# Nanobody design against protein N-terminal glutamine amidohydrolase

The target is protein N-terminal glutamine amidohydrolase from a Candidatus Melainabacteria bacterium.

Target sequence, possibly a single domain: MGTVVFFETPMNREAYNYAPFYCEENIWHLCQEADFRAYDRSVVLISNPRSTCALWHQRARRAENEPVLWDYHVIMLFKKQGWKVFDLDTLLPTPTPVVEYLRGTFGELAVPDEFRPLFRVIDADEFVKVFSSDRSHMKNPDGSWHVPPPPWPAIERNERSNLMDLIDMEKKNVGQVMDLFQLEVAFTTDF

Starting nanobody (VHH), numbered sequentially along the chain: QVQLQESGGGLVQPGGSLRLSCAASGRTFSTYAMGWFRQAPGKGREFVASIKYDGDYTDYTDSVKGRFTISRDNAKNTMYLQMNNLKPEDTATYYCARNAPKILTFTDETVDHWGQGTQVTVSS

The two are predicted to dock like this:
Amino acid sequence: MGTVVFFETPMNREAYNYAPFYCEENIWHLCQEADFRAYDRSVVLISNPRSTCALWHQRARRAENEPVLWDYHVIMLFKKQGWKVFDLDTLLPTPTPVVEYLRGTFGELAVPDEFRPLFRVIDADEFVKVFSSDRSHMKNPDGSWHVPPPPWPAIERNERSNLMDLIDMEKKNVGQVMDLFQLEVAFTTDF
Amino acid sequence: QVQLQESGGGLVQPGGSLRLSCAASGRTFSTYAMGWFRQAPGKGREFVASIKYDGDYTDYTDSVKGRFTISRDNAKNTMYLQMNNLKPEDTATYYCARNAPKILTFTDETVDHWGQGTQVTVSS
Repeated sequence: MGTVVFFETPMNREAYNYAPFYCEENIWHLCQEADFRAYDRSVVLISNPRSTCALWHQRARRAENEPVLWDYHVIMLFKKQGWKVFDLDTLLPTPTPVVEYLRGTFGELAVPDEFRPLFRVIDADEFVKVFSSDRSHMKNPDGSWHVPPPPWPAIERNERSNLMDLIDMEKKNVGQVMDLFQLEVAFTTDF
Repeated sequence: QVQLQESGGGLVQPGGSLRLSCAASGRTFSTYAMGWFRQAPGKGREFVASIKYDGDYTDYTDSVKGRFTISRDNAKNTMYLQMNNLKPEDTATYYCARNAPKILTFTDETVDHWGQGTQVTVSS
């Protein structure tokens, strides 16, 4: 019986749809890429009650050792020989094993409470089905854009936009809200 | 399009005070983090202060902490910089800046709109 050698295609983030500042739409498309559909996947929205989440090793950083403050961010976790993270804005090697990502991005527990993240974890297939945004949060009242919209159509799959509800970590909604410790346990326990 | 108009600059003696204002056109001011940069003659533009879109987080460069206070009035689409105990090294052109959405950290690369600048001169 012969052994078949497979060359794995690198999961290079530059091969995927990316529009700056549209992380929720970037991830909505990423979850549906052929490269990931065969794996268990979760979408994770990152925010906190103050909308001041500190993330390290982000491309928008001011200096090498400084965090970027996001009001919210969105990433994908997928299970391929353990859980790994695909963050389209990280400077860490991507995809990153989940423990390495969490420690590199959020550090150890020295961060003041107002910058500590909460995480809404949603099954990827559920996220793809329920997520809807008319991009109104990115428009001025006169209809002009804050920044150029993505080259793809707005993701209006339901009767109303729900992005702001999904990033509100104090609202009950689809998925489950976790802190950093709970997230690490949820994705590093061997089930 | 978005227009940012600074005012309140001028000549002041060391130890004096000035209040800068930045008026923003349009109705979306309240959805943006706003900030101040400054540029002294022959120097690069540097970050001074920033404020989150709802006003509940502020940041300052070390050299102005305790002397400068950033604030905003979203009903008036206006941001302010109160500058107290001014020093000669505060002499610069001060620029109002609007950051790209979602990012609260200010760099030259994250700012998507700049004002025209207002001159602050601190001299005896």

All structures and binding effects here are model predictions, and experiments might show something different.

## 1. Phe106Val

Phe106Val, in the binder's CDR3, is expected to hurt binding. The original phenylalanine only grazes target Arg62, yet with valine the complex can no longer be modelled reliably. So slight a contact does not explain the loss, and the aromatic ring may instead support the shape of the loop. The starting sequence remains the working design.

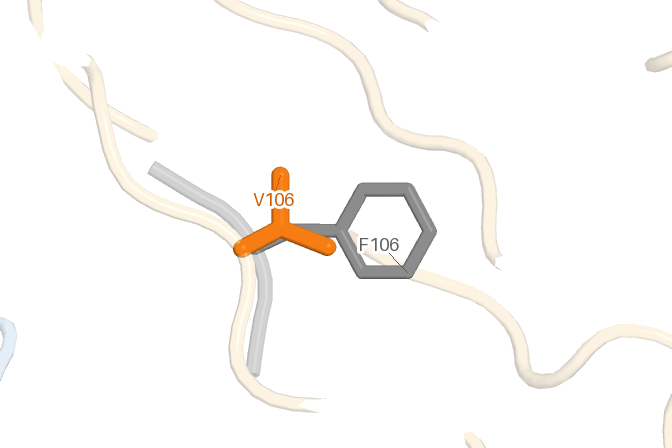
Phe106Val with the old side chain in gray and the new one in orange; target residues, blue in these close-ups, are too distant to appear here. The close-ups each come from a single predicted structure, whose polar contacts are dashed; a bond that most other predictions lack is treated as absent in the text.

## 2. Thr110Asn

With Thr110Asn in CDR3, predicted binding is improved. Threonine barely reaches target Ala60, whereas asparagine forms a hydrogen bond to that residue's backbone. The amide extends farther than threonine's hydroxyl, which probably lets it bridge the gap. Elsewhere, binder Lys102 stops packing against target Asp71. The mutation joins the working design.

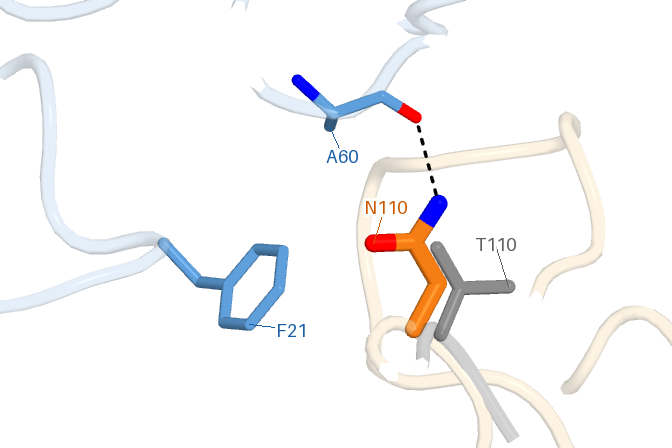
Thr110Asn beside target Phe21 and Ala60.

## 3. Thr105Asn

Thr105Asn, also in CDR3, is expected to hurt considerably. Threonine packs against target Val68 and hydrogen-bonds to the backbone of Leu69, both on a target strand. The asparagine variant has no dependable pose. Threonine offers a methyl group and a hydroxyl close to the main chain, and a longer amide may be unable to satisfy both the greasy and the polar partner. Thr105 stays.

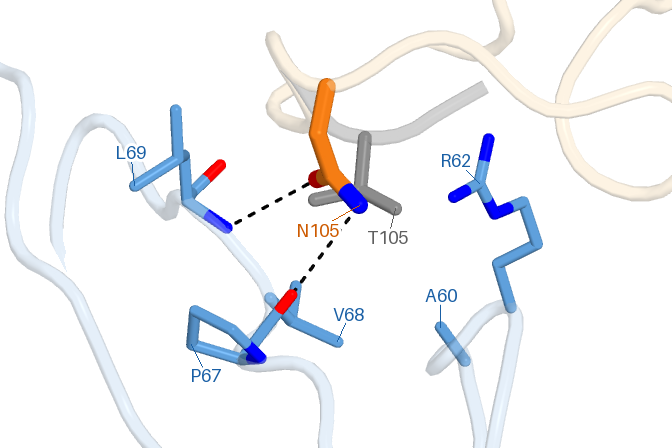
Thr105Asn with target Ala60, Arg62, Pro67, Val68 and Leu69.

## 4. Lys102Ile

Predicted binding is improved by Lys102Ile in CDR3. Lysine makes a salt bridge to target Glu24 and hydrogen bonds to Tyr72 and the backbone of Phe21, while packing against Phe21, Trp70, Tyr72 and Met138. Isoleucine gives up those polar interactions and the Met138 contact. It keeps the aromatic packing and the main-chain hydrogen bond with target Asp71, and also packs against Asp71. Binder Lys52 loses its contact with target Ser51.

A plausible reading is that this aromatic pocket suits a compact hydrophobic group, and that lysine's polar bonds do not repay the cost of taking its charge out of water. Ile102 is carried forward.

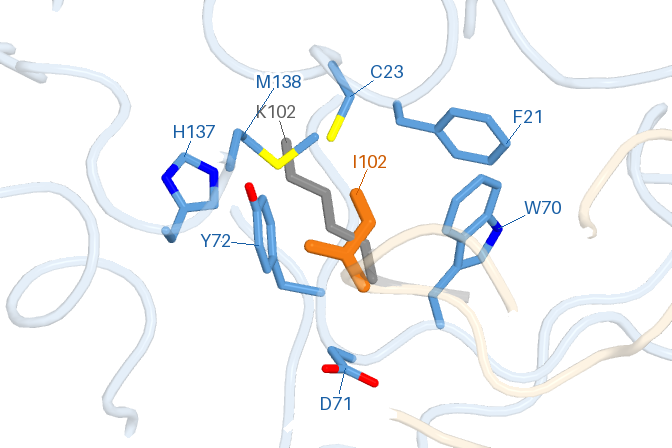
Lys102Ile among target Phe21, Trp70, Asp71, Tyr72 and Met138.

## 5. Arg98Tyr

Arg98Tyr, at the base of CDR3, leaves predicted binding sharply reduced. Arginine makes only marginal contact with target Asn140 and His146 at this stage, but the tyrosine variant cannot be placed with confidence. Those light contacts hardly account for the drop. A rigid ring may fit poorly where a flexible, charged chain helps organize the loop. The working design keeps Arg98.

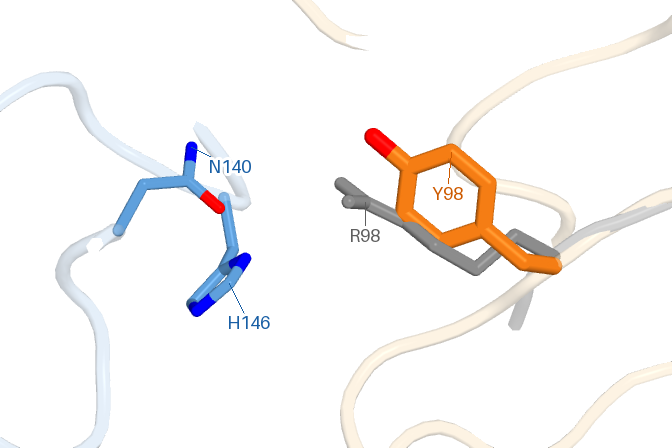
Arg98Tyr, old and new superimposed, near target Asn140 and His146.

## 6. Glu109Asp

After Glu109Asp in CDR3, predicted binding is essentially unchanged. Both side chains just brush target Phe21. The mutation preserves the negative charge and removes a methylene group, which seems to matter little at the edge of the interface. Glu109 is retained.

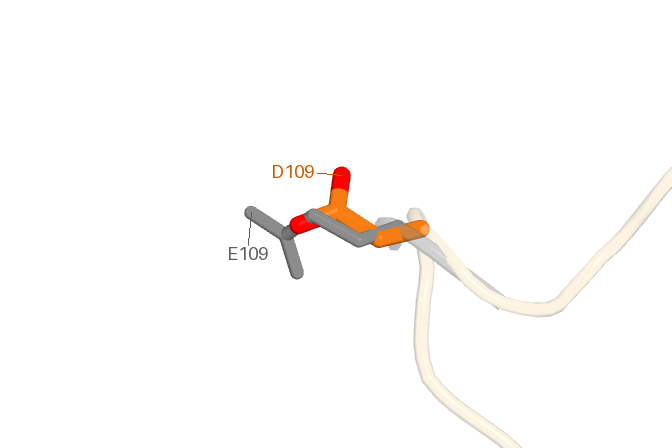
Glu109Asp, with no target residue near enough to be drawn.

## 7. Asn110Ser

Asn110Ser in CDR3 is expected to hurt. The hydrogen bond to the backbone of target Ala60 disappears, and serine finds no lasting contact in its place. Serine and the original threonine both carry short hydroxyl side chains, so their results together suggest that this position needs asparagine's reach.

Other contacts shift too. Binder Thr28 no longer packs against target Pro141, and hydrogen bonds are lost from binder Tyr32 to target His146 and from binder Lys52 to the target Arg50 backbone. Binder Asp59 comes close to the like-charged target Glu66. New packing of binder Ile102 on target Met138 and binder Asp112 on target His146 evidently does not compensate. Asn110 stays.

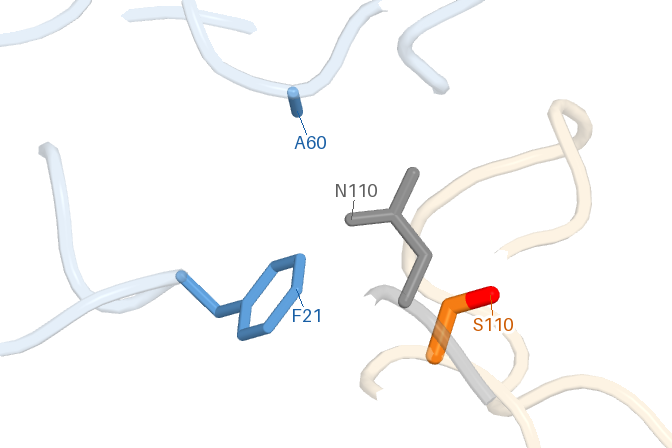
Asn110Ser beside target Phe21 and Ala60.

## 8. Tyr32Leu

Tyr32Leu, in CDR1, is expected to help. Tyrosine packs against target His146 and hydrogen-bonds to it, while leucine keeps only the packing. The hydrogen bond therefore appears dispensable. A smaller nonpolar side chain may settle more easily against this target loop, although the contacts alone do not explain the gain. Leu32 enters the working design.

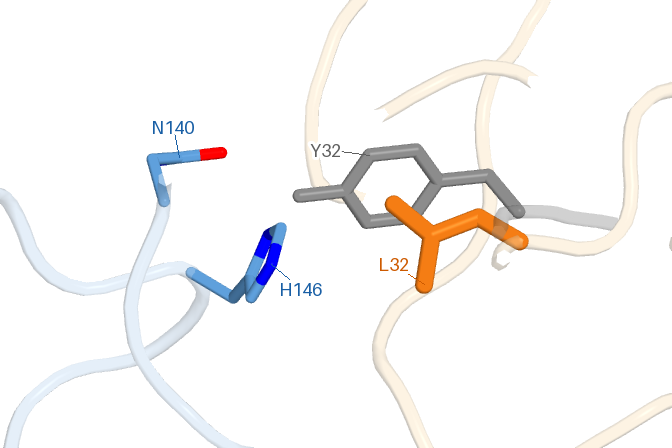
Tyr32Leu next to target Asn140 and His146.

## 9. Asp59Tyr

Predicted binding is greatly reduced with Asp59Tyr in CDR2. Aspartate forms a salt bridge with target Arg62, and the tyrosine variant yields no trustworthy binding geometry. Tyrosine removes the negative charge and adds a bulky ring, either of which could disturb the pairing with arginine. The mutation is dropped.

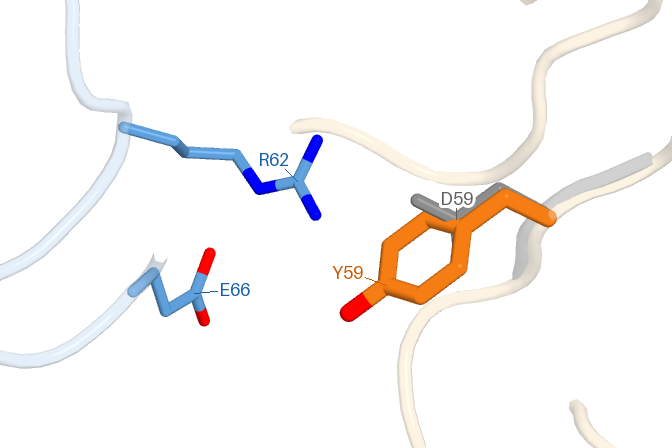
Asp59Tyr, old and new superimposed, near target Arg62 and Glu66.

## 10. Phe106Glu

Phe106Glu in CDR3 is expected to hurt badly. Phenylalanine still touches target Arg62 only lightly. Glutamate could in principle pair with that arginine, but no reliable complex emerges. As with valine, the likelier issue is losing a large hydrophobic ring that supports the loop, and a nearby opposite charge is not enough to make up for it. Phe106 remains.

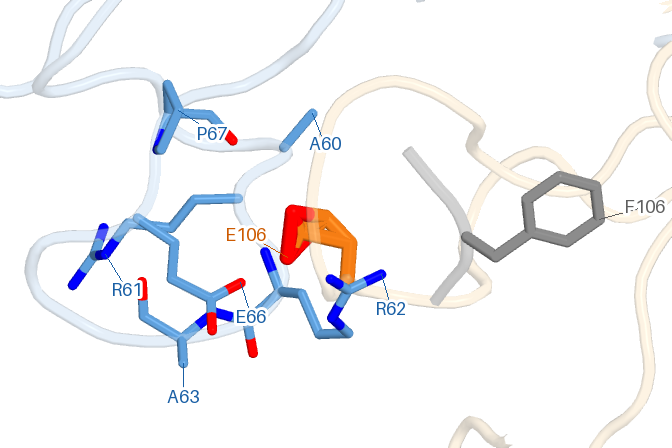
Phe106Glu, old and new superimposed, beside target Ala60, Arg61, Arg62 and Glu66.

## 11. Phe106Thr

With Phe106Thr, predicted binding is again strongly reduced. The faint contact with target Arg62 gives way to an uncertain pose. Small nonpolar, charged and small polar replacements have now all fared worse than phenylalanine. This points to a structural role for the ring, though the target contacts cannot confirm one. The working design is left as it is.

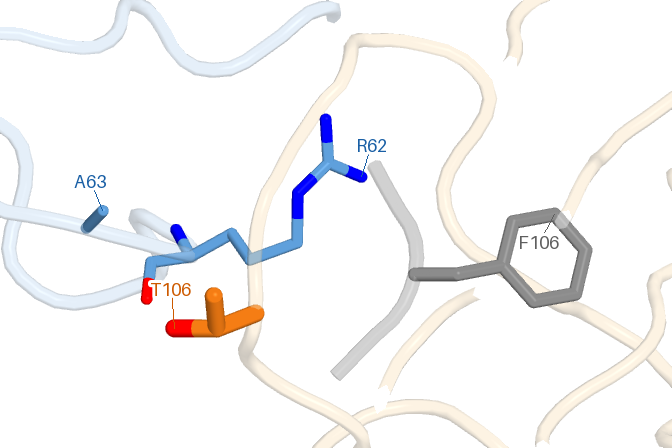
Phe106Thr, old and new superimposed, near target Arg62 and Ala63.

## 12. Tyr57Arg

Tyr57Arg, in CDR2, is expected to hurt substantially. Tyrosine lies against target Leu69 and Phe115, a hydrophobic patch formed where a strand meets a helix. With arginine, the binder has no convincing placement. A flat aromatic ring probably covers this patch better than a flexible chain ending in a charge. Tyr57 is kept.

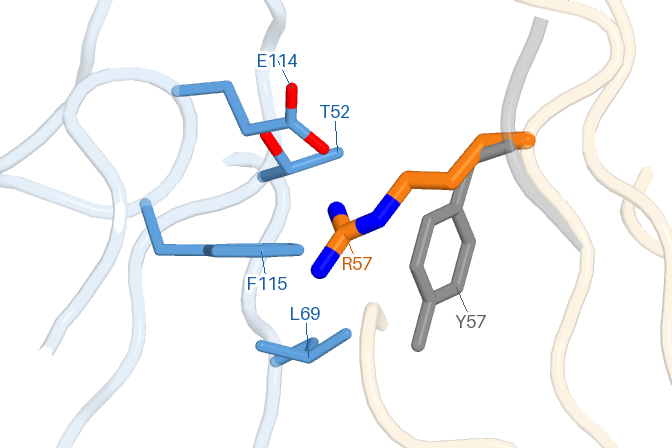
Tyr57Arg, old and new superimposed, with target Thr52, Leu69, Glu114 and Phe115.

## 13. Ile102Leu

Ile102Leu in CDR3 leaves predicted binding greatly reduced. Leucine preserves the main-chain hydrogen bond with target Asp71 and the packing against Tyr72. However, it loses target Phe21 and Trp70, leaning instead on Asp71, His137 and Met138. Binder Thr105 also gains a contact with target Arg62.

Isoleucine and leucine are isomers, so hydrophobicity alone cannot explain the difference. Isoleucine branches nearer the backbone, which may direct it toward Phe21 and Trp70. Even the original lysine touched those rings, suggesting that leaving them is costly. Ile102 stays.

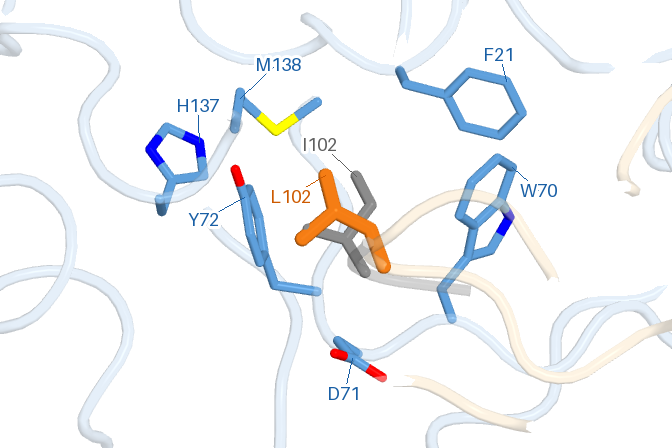
Ile102Leu among target Phe21, Trp70, Asp71, Tyr72, His137 and Met138.

## 14. Tyr53Asn

Tyr53Asn, in CDR2, is expected to hurt a great deal. Tyrosine only skims target Asp71 in the working design, yet the asparagine variant lacks a reliable pose. The visible contact is too slight to explain this, and the ring may help shape CDR2 or support its neighbours. The mutation is not adopted.

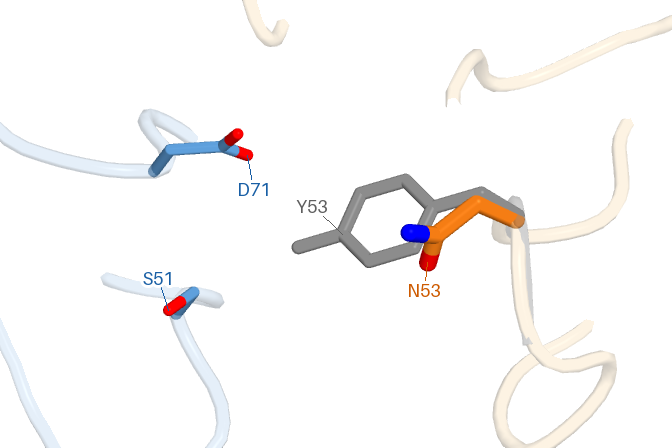
Tyr53Asn, old and new superimposed, near target Ser51 and Asp71.

## 15. Arg27Met

For Arg27Met in CDR1, predicted binding is improved. Arginine has no consistent target contact by this point, while methionine lightly touches target Asn140 and Pro141. In addition, binder framework residue Val2 now packs against target Asn140, and binder Asp112 against target His146. Replacing a charge that has no target partner with a neutral, flexible chain may let this side of the nanobody sit closer to the target loop. Met27 is carried forward.

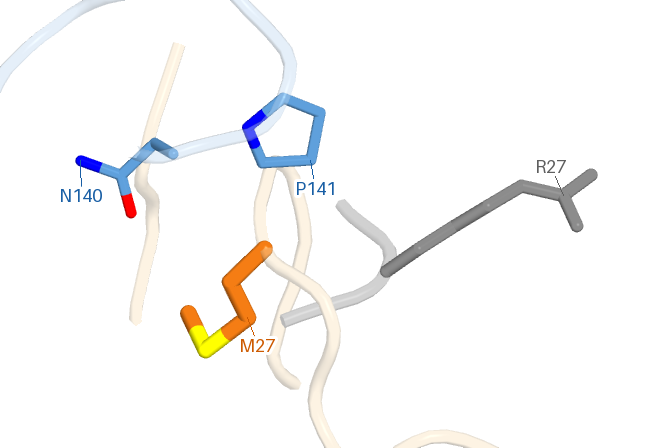
Arg27Met, old and new superimposed, beside target Asn140 and Pro141.

## 16. Leu104Phe

Predicted binding is heavily reduced by Leu104Phe in CDR3. Leucine packs against target Thr52 and Leu69, and its main chain hydrogen-bonds to that of Leu69. The phenylalanine variant cannot be positioned confidently. The larger, rigid ring may crowd this spot and pull the backbones out of register. Leu104 is retained.

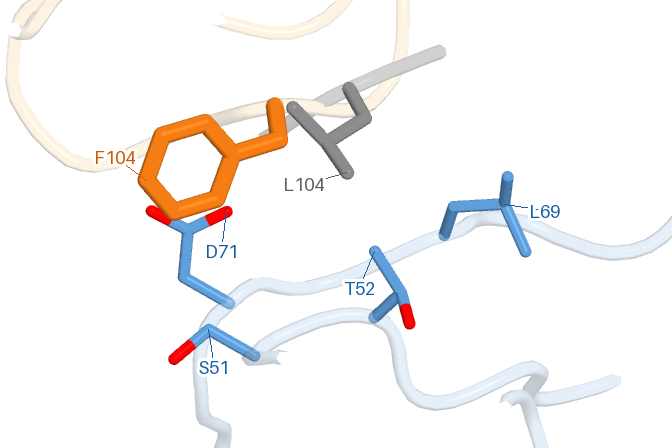
Leu104Phe, old and new superimposed, with target Ser51, Thr52, Leu69 and Asp71.

## The resulting design

The best design is the working design from round 15, carrying Arg27Met, Tyr32Leu, Lys102Ile and Thr110Asn. Its predicted binding is greatly improved over the start, and its interface is modelled with confidence.

Final sequence: QVQLQESGGGLVQPGGSLRLSCAASGMTFSTLAMGWFRQAPGKGREFVASIKYDGDYTDYTDSVKGRFTISRDNAKNTMYLQMNNLKPEDTATYYCARNAPIILTFTDENVDHWGQGTQVTVSS

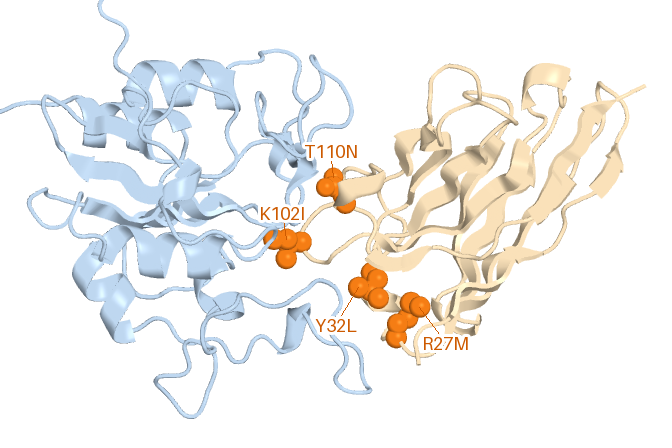
The whole final complex, with the target in pale blue, the binder in pale orange and side chains that differ from the start as orange spheres.

## What this target wants from a binder

The predictions favor a CDR3 that runs along the target strand from Val68 to Trp70 and on to Asp71, held by main-chain hydrogen bonds from binder positions 102 and 104. Side-chain shape matters here. Isoleucine at 102 fits against target Phe21, Trp70 and Tyr72, leucine at 104 against Thr52 and Leu69, and threonine at 105 combines packing with a hydrogen bond. Binder Ala100, Pro101 and Ile103 add further nonpolar contact, though they are not varied in these rounds.

Around this core, the models prefer an aromatic ring at binder position 57 for target Leu69 and Phe115, aspartate at 59 for target Arg62, and asparagine at 110 to reach the target Ala60 backbone. Near the target loop from Asn140 to His146, they favor methionine at binder position 27 and leucine at 32. Binder Arg98 and Asp112 supply hydrogen bonds to that loop in the final complex.

The predictions argue against extra bulk at 104, a different branching pattern at 102, an amide at 105, short hydroxyl side chains at 110, and charge in place of nonpolar packing at 57 or 102. They also discourage treating a lightly touching residue as free to change. Binder Glu109 tolerates a conservative swap, but every replacement tried for Tyr53, Arg98 and Phe106 is expected to hurt.